# Editing a Minibinder Against a HutD-Family Protein

The starting design was a helical minibinder of 72 residues, modelled against a HutD-family protein from *Acetoanaerobium*. All structures and binding outcomes described here were computed rather than measured.

Target sequence: MNYNLKIIHKEEYQTSYWSGGTTTQMLIFPEHSSYAVRNFAFRISSATVDLDKSEFTELKGINRYITPLDNLLRLTHNNKDFIDLQPFEVYNFSGGIPTTSYGKAKDFNLMLSEKASGNLESAKIDKVSTITLFKDTLEVAFENRFEILISPFHDLNIKLEDKDIILSKMDLLLVNANKPNASLDIEINCEEVAEILLCSISTT

Starting binder: SLAEVRAEVRRRLEELGLGLTEREMAILISALMEVYQASPAALEAILRILESLSPEDRRALAEAIIKDFNPF

Predicted starting complex, target first:
Amino acid sequence: MNYNLKIIHKEEYQTSYWSGGTTTQMLIFPEHSSYAVRNFAFRISSATVDLDKSEFTELKGINRYITPLDNLLRLTHNNKDFIDLQPFEVYNFSGGIPTTSYGKAKDFNLMLSEKASGNLESAKIDKVSTITLFKDTLEVAFENRFEILISPFHDLNIKLEDKDIILSKMDLLLVNANKPNASLDIEINCEEVAEILLCSISTT
Amino acid sequence: SLAEVRAEVRRRLEELGLGLTEREMAILISALMEVYQASPAALEAILRILESLSPEDRRALAEAIIKDFNPF
Repeated sequence: MNYNLKIIHKEEYQTSYWSGGTTTQMLIFPEHSSYAVRNFAFRISSATVDLDKSEFTELKGINRYITPLDNLLRLTHNNKDFIDLQPFEVYNFSGGIPTTSYGKAKDFNLMLSEKASGNLESAKIDKVSTITLFKDTLEVAFENRFEILISPFHDLNIKLEDKDIILSKMDLLLVNANKPNASLDIEINCEEVAEILLCSISTT
Repeated sequence: SLAEVRAEVRRRLEELGLGLTEREMAILISALMEVYQASPAALEAILRILESLSPEDRRALAEAIIKDFNPF
């Protein structure tokens, strides 16, 4: 198969502290890009919010996906139109819109610049499940495709072709392709019902 | 490496005797590491300014950085 496979372990993530809690950067692409410079194609992070009310940093030109992991998260834009998210409910919004969150929660974030497009999905894994990676046929050119899998609360056993992979909770499985490829089915086994997160991203 | 830079930033801040809590120190280090990633020269300039200020003024600047920093 024409893909590369990598596991990023949670011990490798970069955690920052701020008055409202912590933010942990799990992956930024390209590798030498940074959040501070805003020169990334995409960024994946998780925050622990310890305040009842927090303001999001304005990120013009960035498309964001967010999901809480453990508690209800309420969002509002311009102090209007409240959106309530239960754990693993995914919400997409422009990072350029003033946004306030209410509630103490851990959350998961996907940020996409104009150099990337993508989607965040959640799914439940009950004992044995099959997930299709690269399921969308891309008929347009791209430099890279990524399928990125995280299981926040449960370890997973993953069968991918002839490989057996153990993905520990909060570790990141990265599958990267740089030319057109067929879909790739993976079999996931978990002793408990697990909720997982899948980021499907293409960069130009 | 970022880990080496972070350790050096912590060392230089500790020498200043700012009287920060461990959490305040962690926030200040996080803010300064964001500066470093944007511009290593800007980090060095900020550290030199802190080192040149009176104890009262350096504490006030550190507190302002801590209050302003929001990576969320």

The binder's second helix lay across target Ser16, Tyr17 and Trp18, with its far end reaching target Ser34 and Ala36. The binder's terminal loop, Phe69 to Phe72, gathered around target Trp18 and hydrogen-bonded to target Glu55 and Thr57. This design was the initial running best.

## Round 1: Positions 2 and 27

Phenylalanine in place of Leu2 and valine in place of Ile27 in the binder were predicted to disfavor binding, and were discarded. Position 2 only grazed target Gln14 either way. Valine still rested on target Tyr17 and Trp18, perhaps less snugly than the larger isoleucine, but the contacts offered no clear explanation.

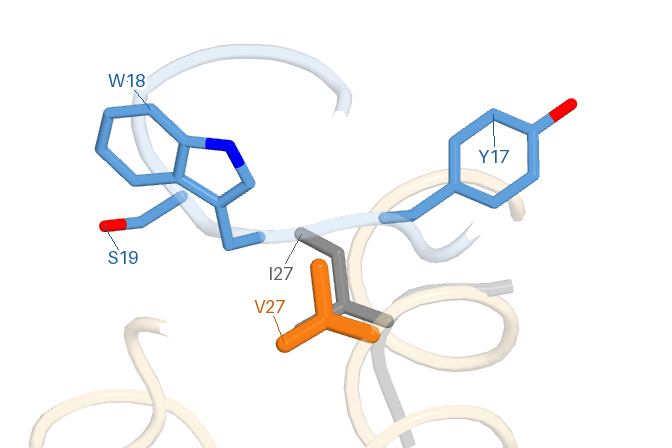
Valine (orange) in place of binder Ile27 (gray), with target Tyr17, Trp18 and Ser19 in blue. Each close-up shows one of several predicted models, with close polar atoms joined by dashes; the text follows the consensus of the predictions, so the two can differ.

## Round 2: Positions 30 and 38

Leucine in place of Ser30, with tryptophan in place of Ala38, read as a large loss in predicted affinity, and neither was kept. The variant had no reliable pose. Binder Ser30 had sat against target Ser16 and hydrogen-bonded to the backbone of target Tyr17. Leucine lacks the necessary hydroxyl, and either enlarged side chain may have crowded the interface.

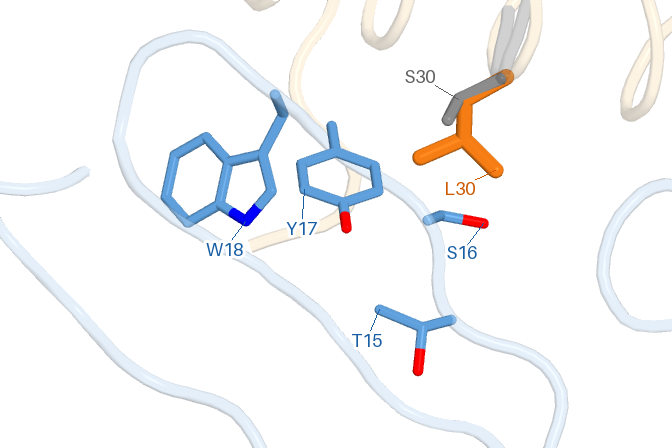
Leucine in place of binder Ser30, laid onto the earlier pose beside target Ser16 and Tyr17.

## Round 3: Positions 27 and 30

Judged against the running best, lysine in place of Ile27 and tryptophan in place of Ser30 conferred greatly diminished predicted binding, and were dropped. Again no dependable pose emerged. Plausible causes were a charge introduced against target Tyr17 and Trp18, and a bulky ring where serine had fitted.

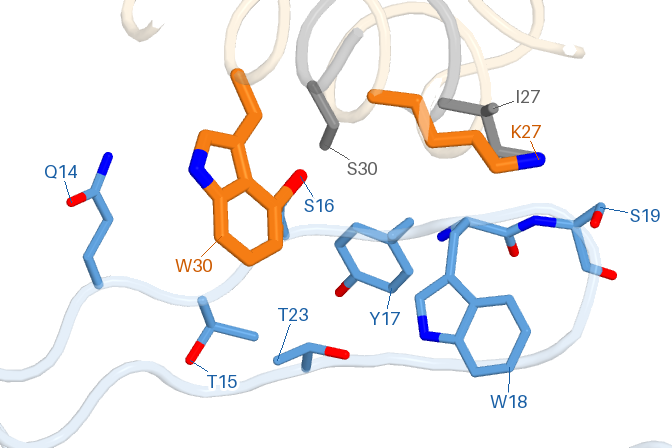
Lysine and tryptophan in place of binder Ile27 and Ser30, near target Ser16, Tyr17 and Trp18.

## Round 4: Positions 71 and 72

Aspartate in place of Pro71 and tryptophan in place of Phe72, within the binder's terminal loop, were predicted to favor binding. This variant became the running best.

Proline had only leaned on target Trp18. Aspartate added a salt bridge to target Arg43, hydrogen bonds to target Ser16 and Thr23, and packing against target Thr23 and Tyr35. Tryptophan kept phenylalanine's target neighbors (Trp18, Ala47, Val49, Ser54 and Phe56) and also reached target Ile66, Leu73 and Asp107. Its ring NH, which phenylalanine lacks, bonded to target Ser101. Charge pairing and a better-filled pocket may both have helped, but their shares could not be separated.

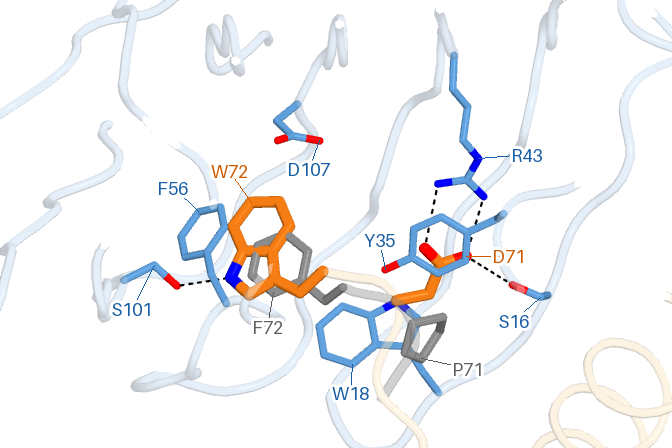
Aspartate and tryptophan in place of binder Pro71 and Phe72, among target Trp18, Arg43, Phe56 and Ser101.

## Round 5: Positions 26 and 38

The verdict on lysine in place of Ala26 and glycine in place of Ala38 was a predicted gain in affinity, and both entered the running best. Lysine lay against target Tyr17 as alanine had, while glycine merely brushed target Val37. Lysine's long chain can cover more of an aromatic ring, but no new contact accounted for the gain.

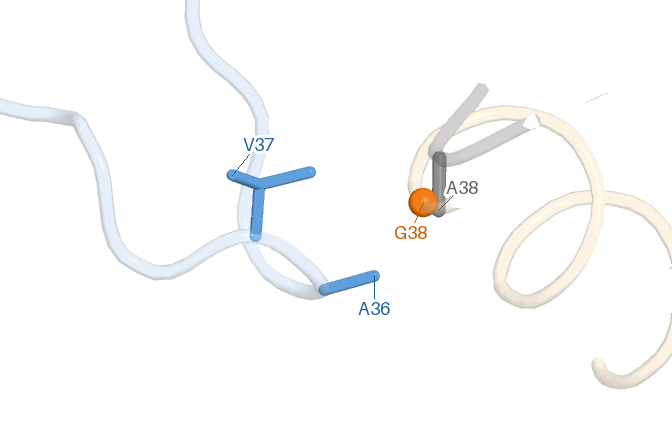
Glycine in place of binder Ala38, beside target Ala36 and Val37.

## Round 6: Positions 67 and 72

Relative to the running best, threonine in place of Lys67 and valine in place of Trp72 conferred much weaker computed binding, and were set aside. Binder Lys67 had scarcely met the target, making position 72 the likelier cause. Valine retained packing with target Trp18 and Phe56 but fell short of the rest of the pocket.

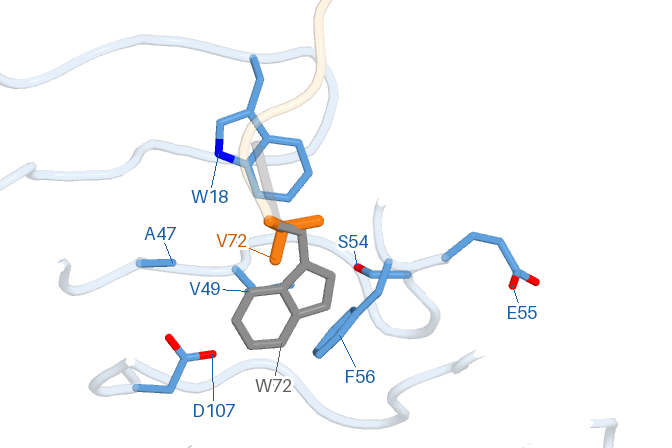
Valine in place of binder Trp72, with target Trp18, Ala47, Val49 and Phe56.

## Round 7: Positions 71 and 72

Proline in place of Asp71 and phenylalanine in place of Trp72, restoring the original loop, were predicted to disfavor binding strongly. The salt bridge to target Arg43 disappeared, as did the hydrogen bonds to target Ser16 and Ser101. This agreed with round 4, and the binder kept Asp71 and Trp72.

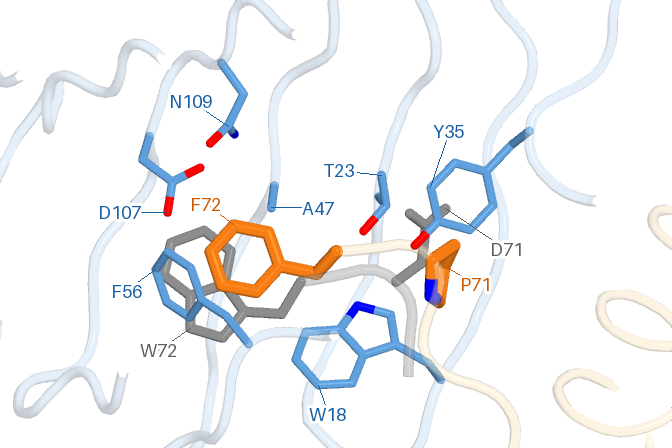
Proline and phenylalanine in place of binder Asp71 and Trp72, near target Trp18, Thr23 and Phe56.

## Round 8: Positions 67 and 70

Threonine in place of Lys67, with histidine in place of Asn70, pointed to a loss in predicted affinity, so neither was retained. Position 67 stayed peripheral. Histidine gained a hydrogen bond to target Ser19 but gave up asparagine's bond to the backbone of target Glu55, possibly a poor exchange. Binder Trp72 also switched its side-chain bond from target Ser101 to Asp107.

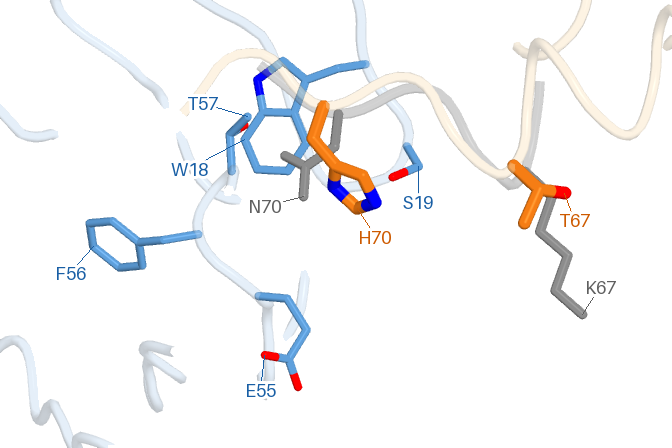
Threonine and histidine in place of binder Lys67 and Asn70, near target Ser19, Glu55 and Thr57.

## Round 9: Positions 66 and 72

Against the running best, threonine in place of binder Ile66 and serine in place of Trp72 conferred sharply diminished modelled binding, and were rejected. Position 66 only skimmed target Ser19 before and after. Serine, like valine earlier, packed against just Trp18 and Phe56 of the target, suggesting that a small residue, polar or not, left the pocket underfilled.

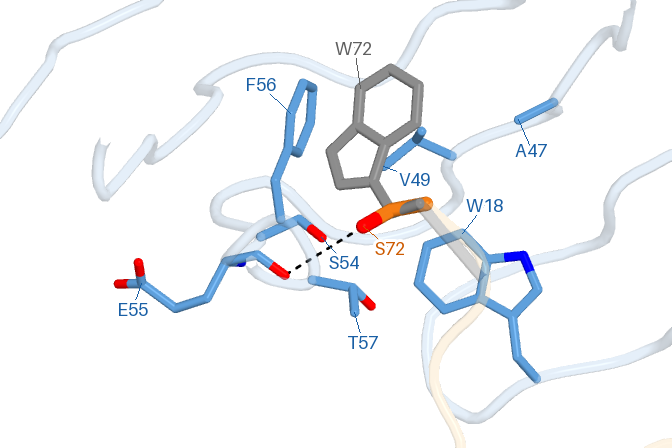
Serine in place of binder Trp72, with target Trp18, Val49 and Phe56.

## Round 10: Positions 23 and 70

Leucine in place of Arg23 and glutamine in place of Asn70, both within the binding region, were predicted to disfavor binding and were not adopted. Leucine could not reproduce arginine's hydrogen bonds to the target backbone at Trp18 and Gly21. Glutamine, one methylene longer than asparagine, lost the bonds to target Glu55 and Thr57. Either loss could have been responsible.

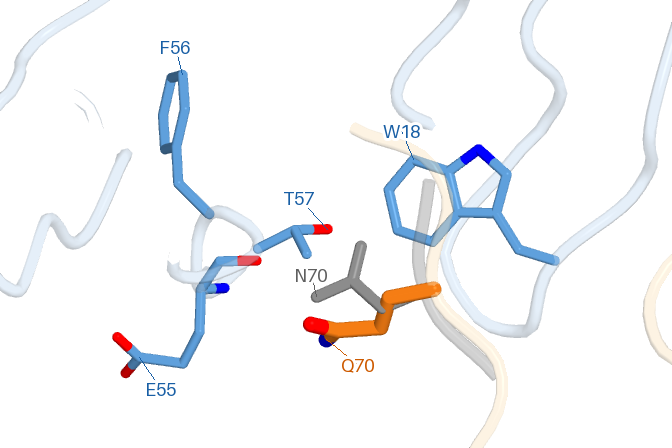
Glutamine in place of binder Asn70, beside target Trp18, Glu55 and Thr57.

## Round 11: Positions 27 and 70

For leucine in place of Ile27 and methionine in place of Asn70, the prediction was a large loss in affinity, leaving the running best unchanged. The variant could not be placed with confidence. Methionine lacks the amide that had bonded to target Glu55, though leucine's different branching against target Tyr17 and Trp18 may also have mattered.

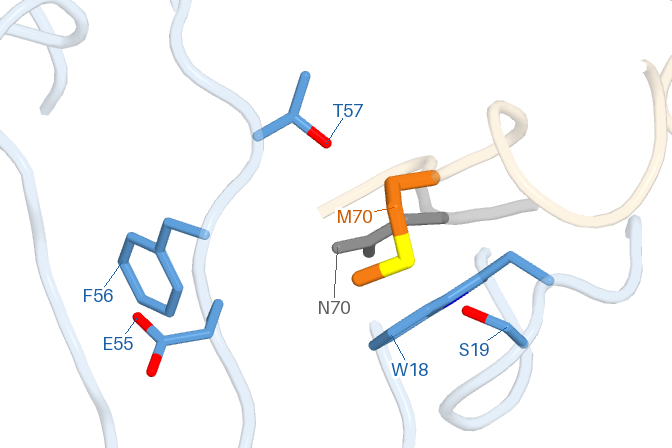
Methionine in place of binder Asn70, with target Trp18, Glu55 and Thr57.

## Round 12: Positions 1 and 37

Judged against the running best, glycine in place of Ser1 and arginine in place of Gln37 conferred essentially no change in predicted binding, and were not carried forward. Position 1 had no lasting contact either way. Arginine approached more of the target, including the loop from Glu31 to Ser34, without engaging it firmly.

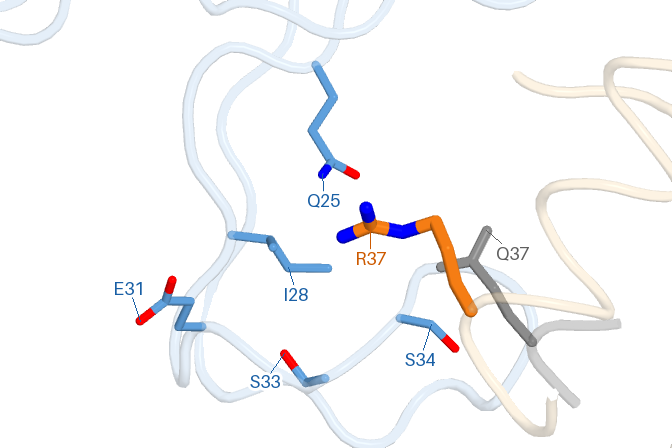
Arginine in place of binder Gln37, near target Glu31, Ser33 and Ser34.

## Round 13: Positions 34 and 37

Tryptophan in place of Glu34 and histidine in place of Gln37, within the binder's second helix, were predicted to disfavor binding and were dropped. Tryptophan preserved the packing against target Tyr35 and Ala36 but lost glutamate's hydrogen bond to the latter's backbone, while histidine made only glancing contacts. Bulk apparently did not substitute for a hydrogen-bond acceptor.

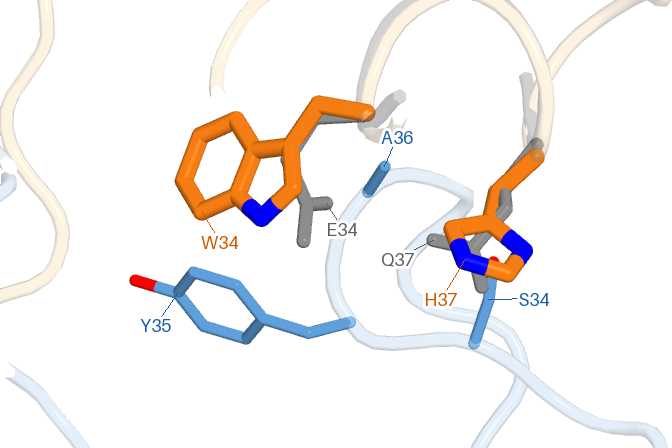
Tryptophan and histidine in place of binder Glu34 and Gln37, beside target Ser34, Tyr35 and Ala36.

## Round 14: Positions 30 and 66

Aspartate in place of Ser30, with lysine in place of binder Ile66, read as a steep fall in computed affinity, and both were discarded. No trustworthy pose was found. A carboxylate may have been costly to bury against the target backbone at Tyr17, or lysine may have disturbed the packing of the binder's fourth helix.

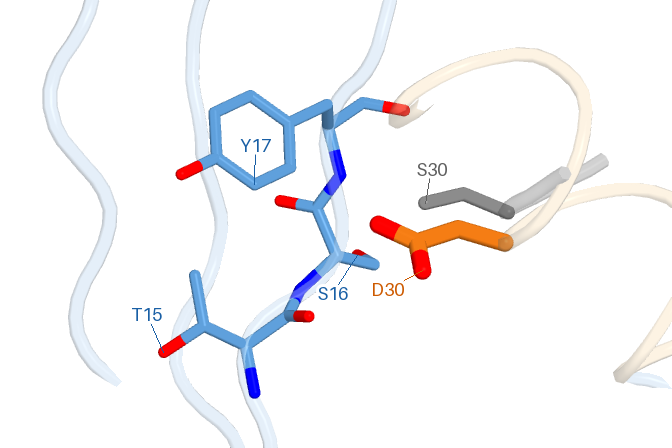
Aspartate in place of binder Ser30, laid onto the earlier pose beside target Thr15, Ser16 and Tyr17.

## Round 15: Positions 27 and 37

Compared with the running best, methionine in place of Ile27 and arginine in place of Gln37 conferred improved predicted binding, and both were carried forward. Flexible, unbranched methionine stayed on target Tyr17 and Trp18 and extended to Ser19. Arginine now hydrogen-bonded to the backbone of target Ser33. Elsewhere, binder Arg6 gained a bond to target Gln14, while binder Phe69 lost its bonds to target Ser19. The neutral result of round 12 hinted that methionine mattered more, although neither edit was tested alone.

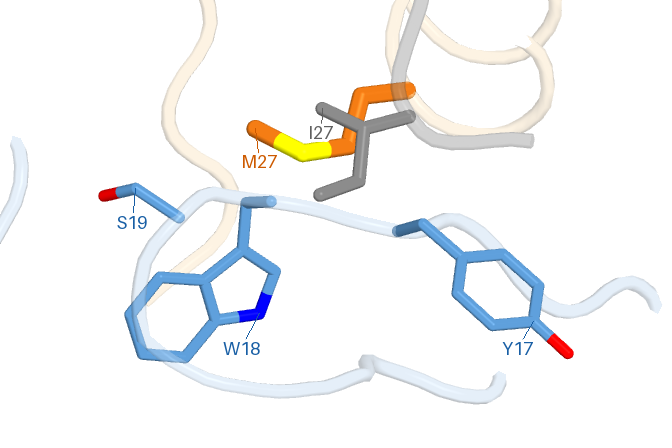
Methionine in place of binder Ile27, with target Tyr17, Trp18 and Ser19.

## Round 16: Positions 27 and 42

Isoleucine in place of Met27 and methionine in place of Ala42 were predicted to disfavor binding, so the running best stood. Isoleucine no longer reached target Ser19, and position 42, in the binder's third helix, made no stable target contact with either residue. This supported methionine at position 27, although an indirect effect from position 42 remained possible.

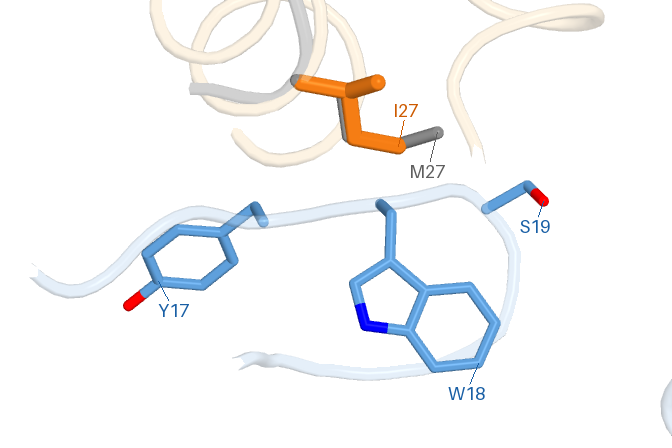
Isoleucine in place of binder Met27, with target Tyr17, Trp18 and Ser19.

## Round 17: Positions 23 and 71

Alanine in place of Arg23 and leucine in place of Asp71 amounted to a large expected loss in affinity, and neither was kept. Alanine forfeited the bonds to the target backbone at Trp18 and Gly21. Leucine still touched target Thr23 and Tyr35 but could neither pair with target Arg43 nor bond to target Ser16. Removing polar anchors from both helix and loop probably explained the loss.

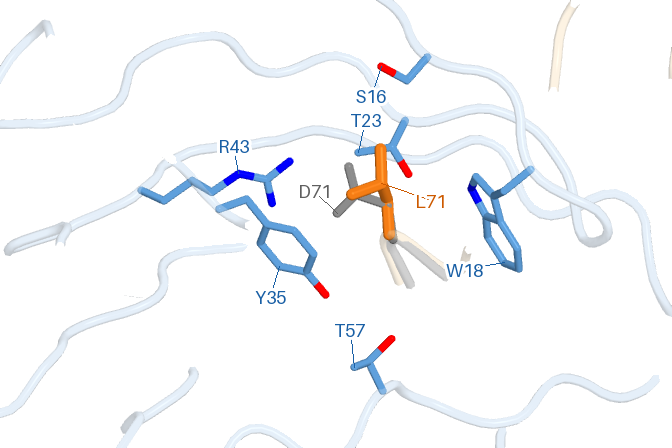
Leucine in place of binder Asp71, among target Ser16, Thr23, Tyr35 and Arg43.

## The Final Design and Its Lessons

The best design overall came from round 15. It carried Lys26, Met27, Arg37, Gly38, Asp71 and Trp72, and was predicted to bind far better than the starting design, with a confidently modelled interface.

Final binder: SLAEVRAEVRRRLEELGLGLTEREMKMLISALMEVYRGSPAALEAILRILESLSPEDRRALAEAIIKDFNDW

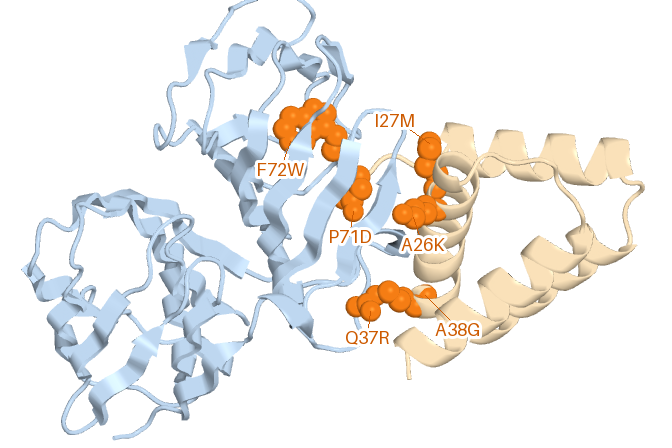
The final complex, with the target pale blue, the binder pale orange and side chains that differ from the start as orange spheres.

The predictions favored a binder that held the target from Ser16 to Trp18 with both a helix and a terminal loop. In the loop, they favored a large aromatic hydrogen-bond donor at position 72, a short acidic residue at 71 facing target Arg43, and asparagine's compact amide at 70, with Phe69 resting on target Trp18.

Along the binder's helix, they favored a flexible hydrophobic side chain at 27, a small hydroxyl-bearing one at 30, and Arg23 and Glu34 to bond with the target backbone. Lys26, Arg37 and Gly38 arrived in favorable pairs, but their individual worth was unresolved.

The changes to avoid, all inferred from paired edits, were shrinking position 72, adding bulk or charge at 30, and replacing the hydrogen-bonding side chains at 23, 34, 70 and 71.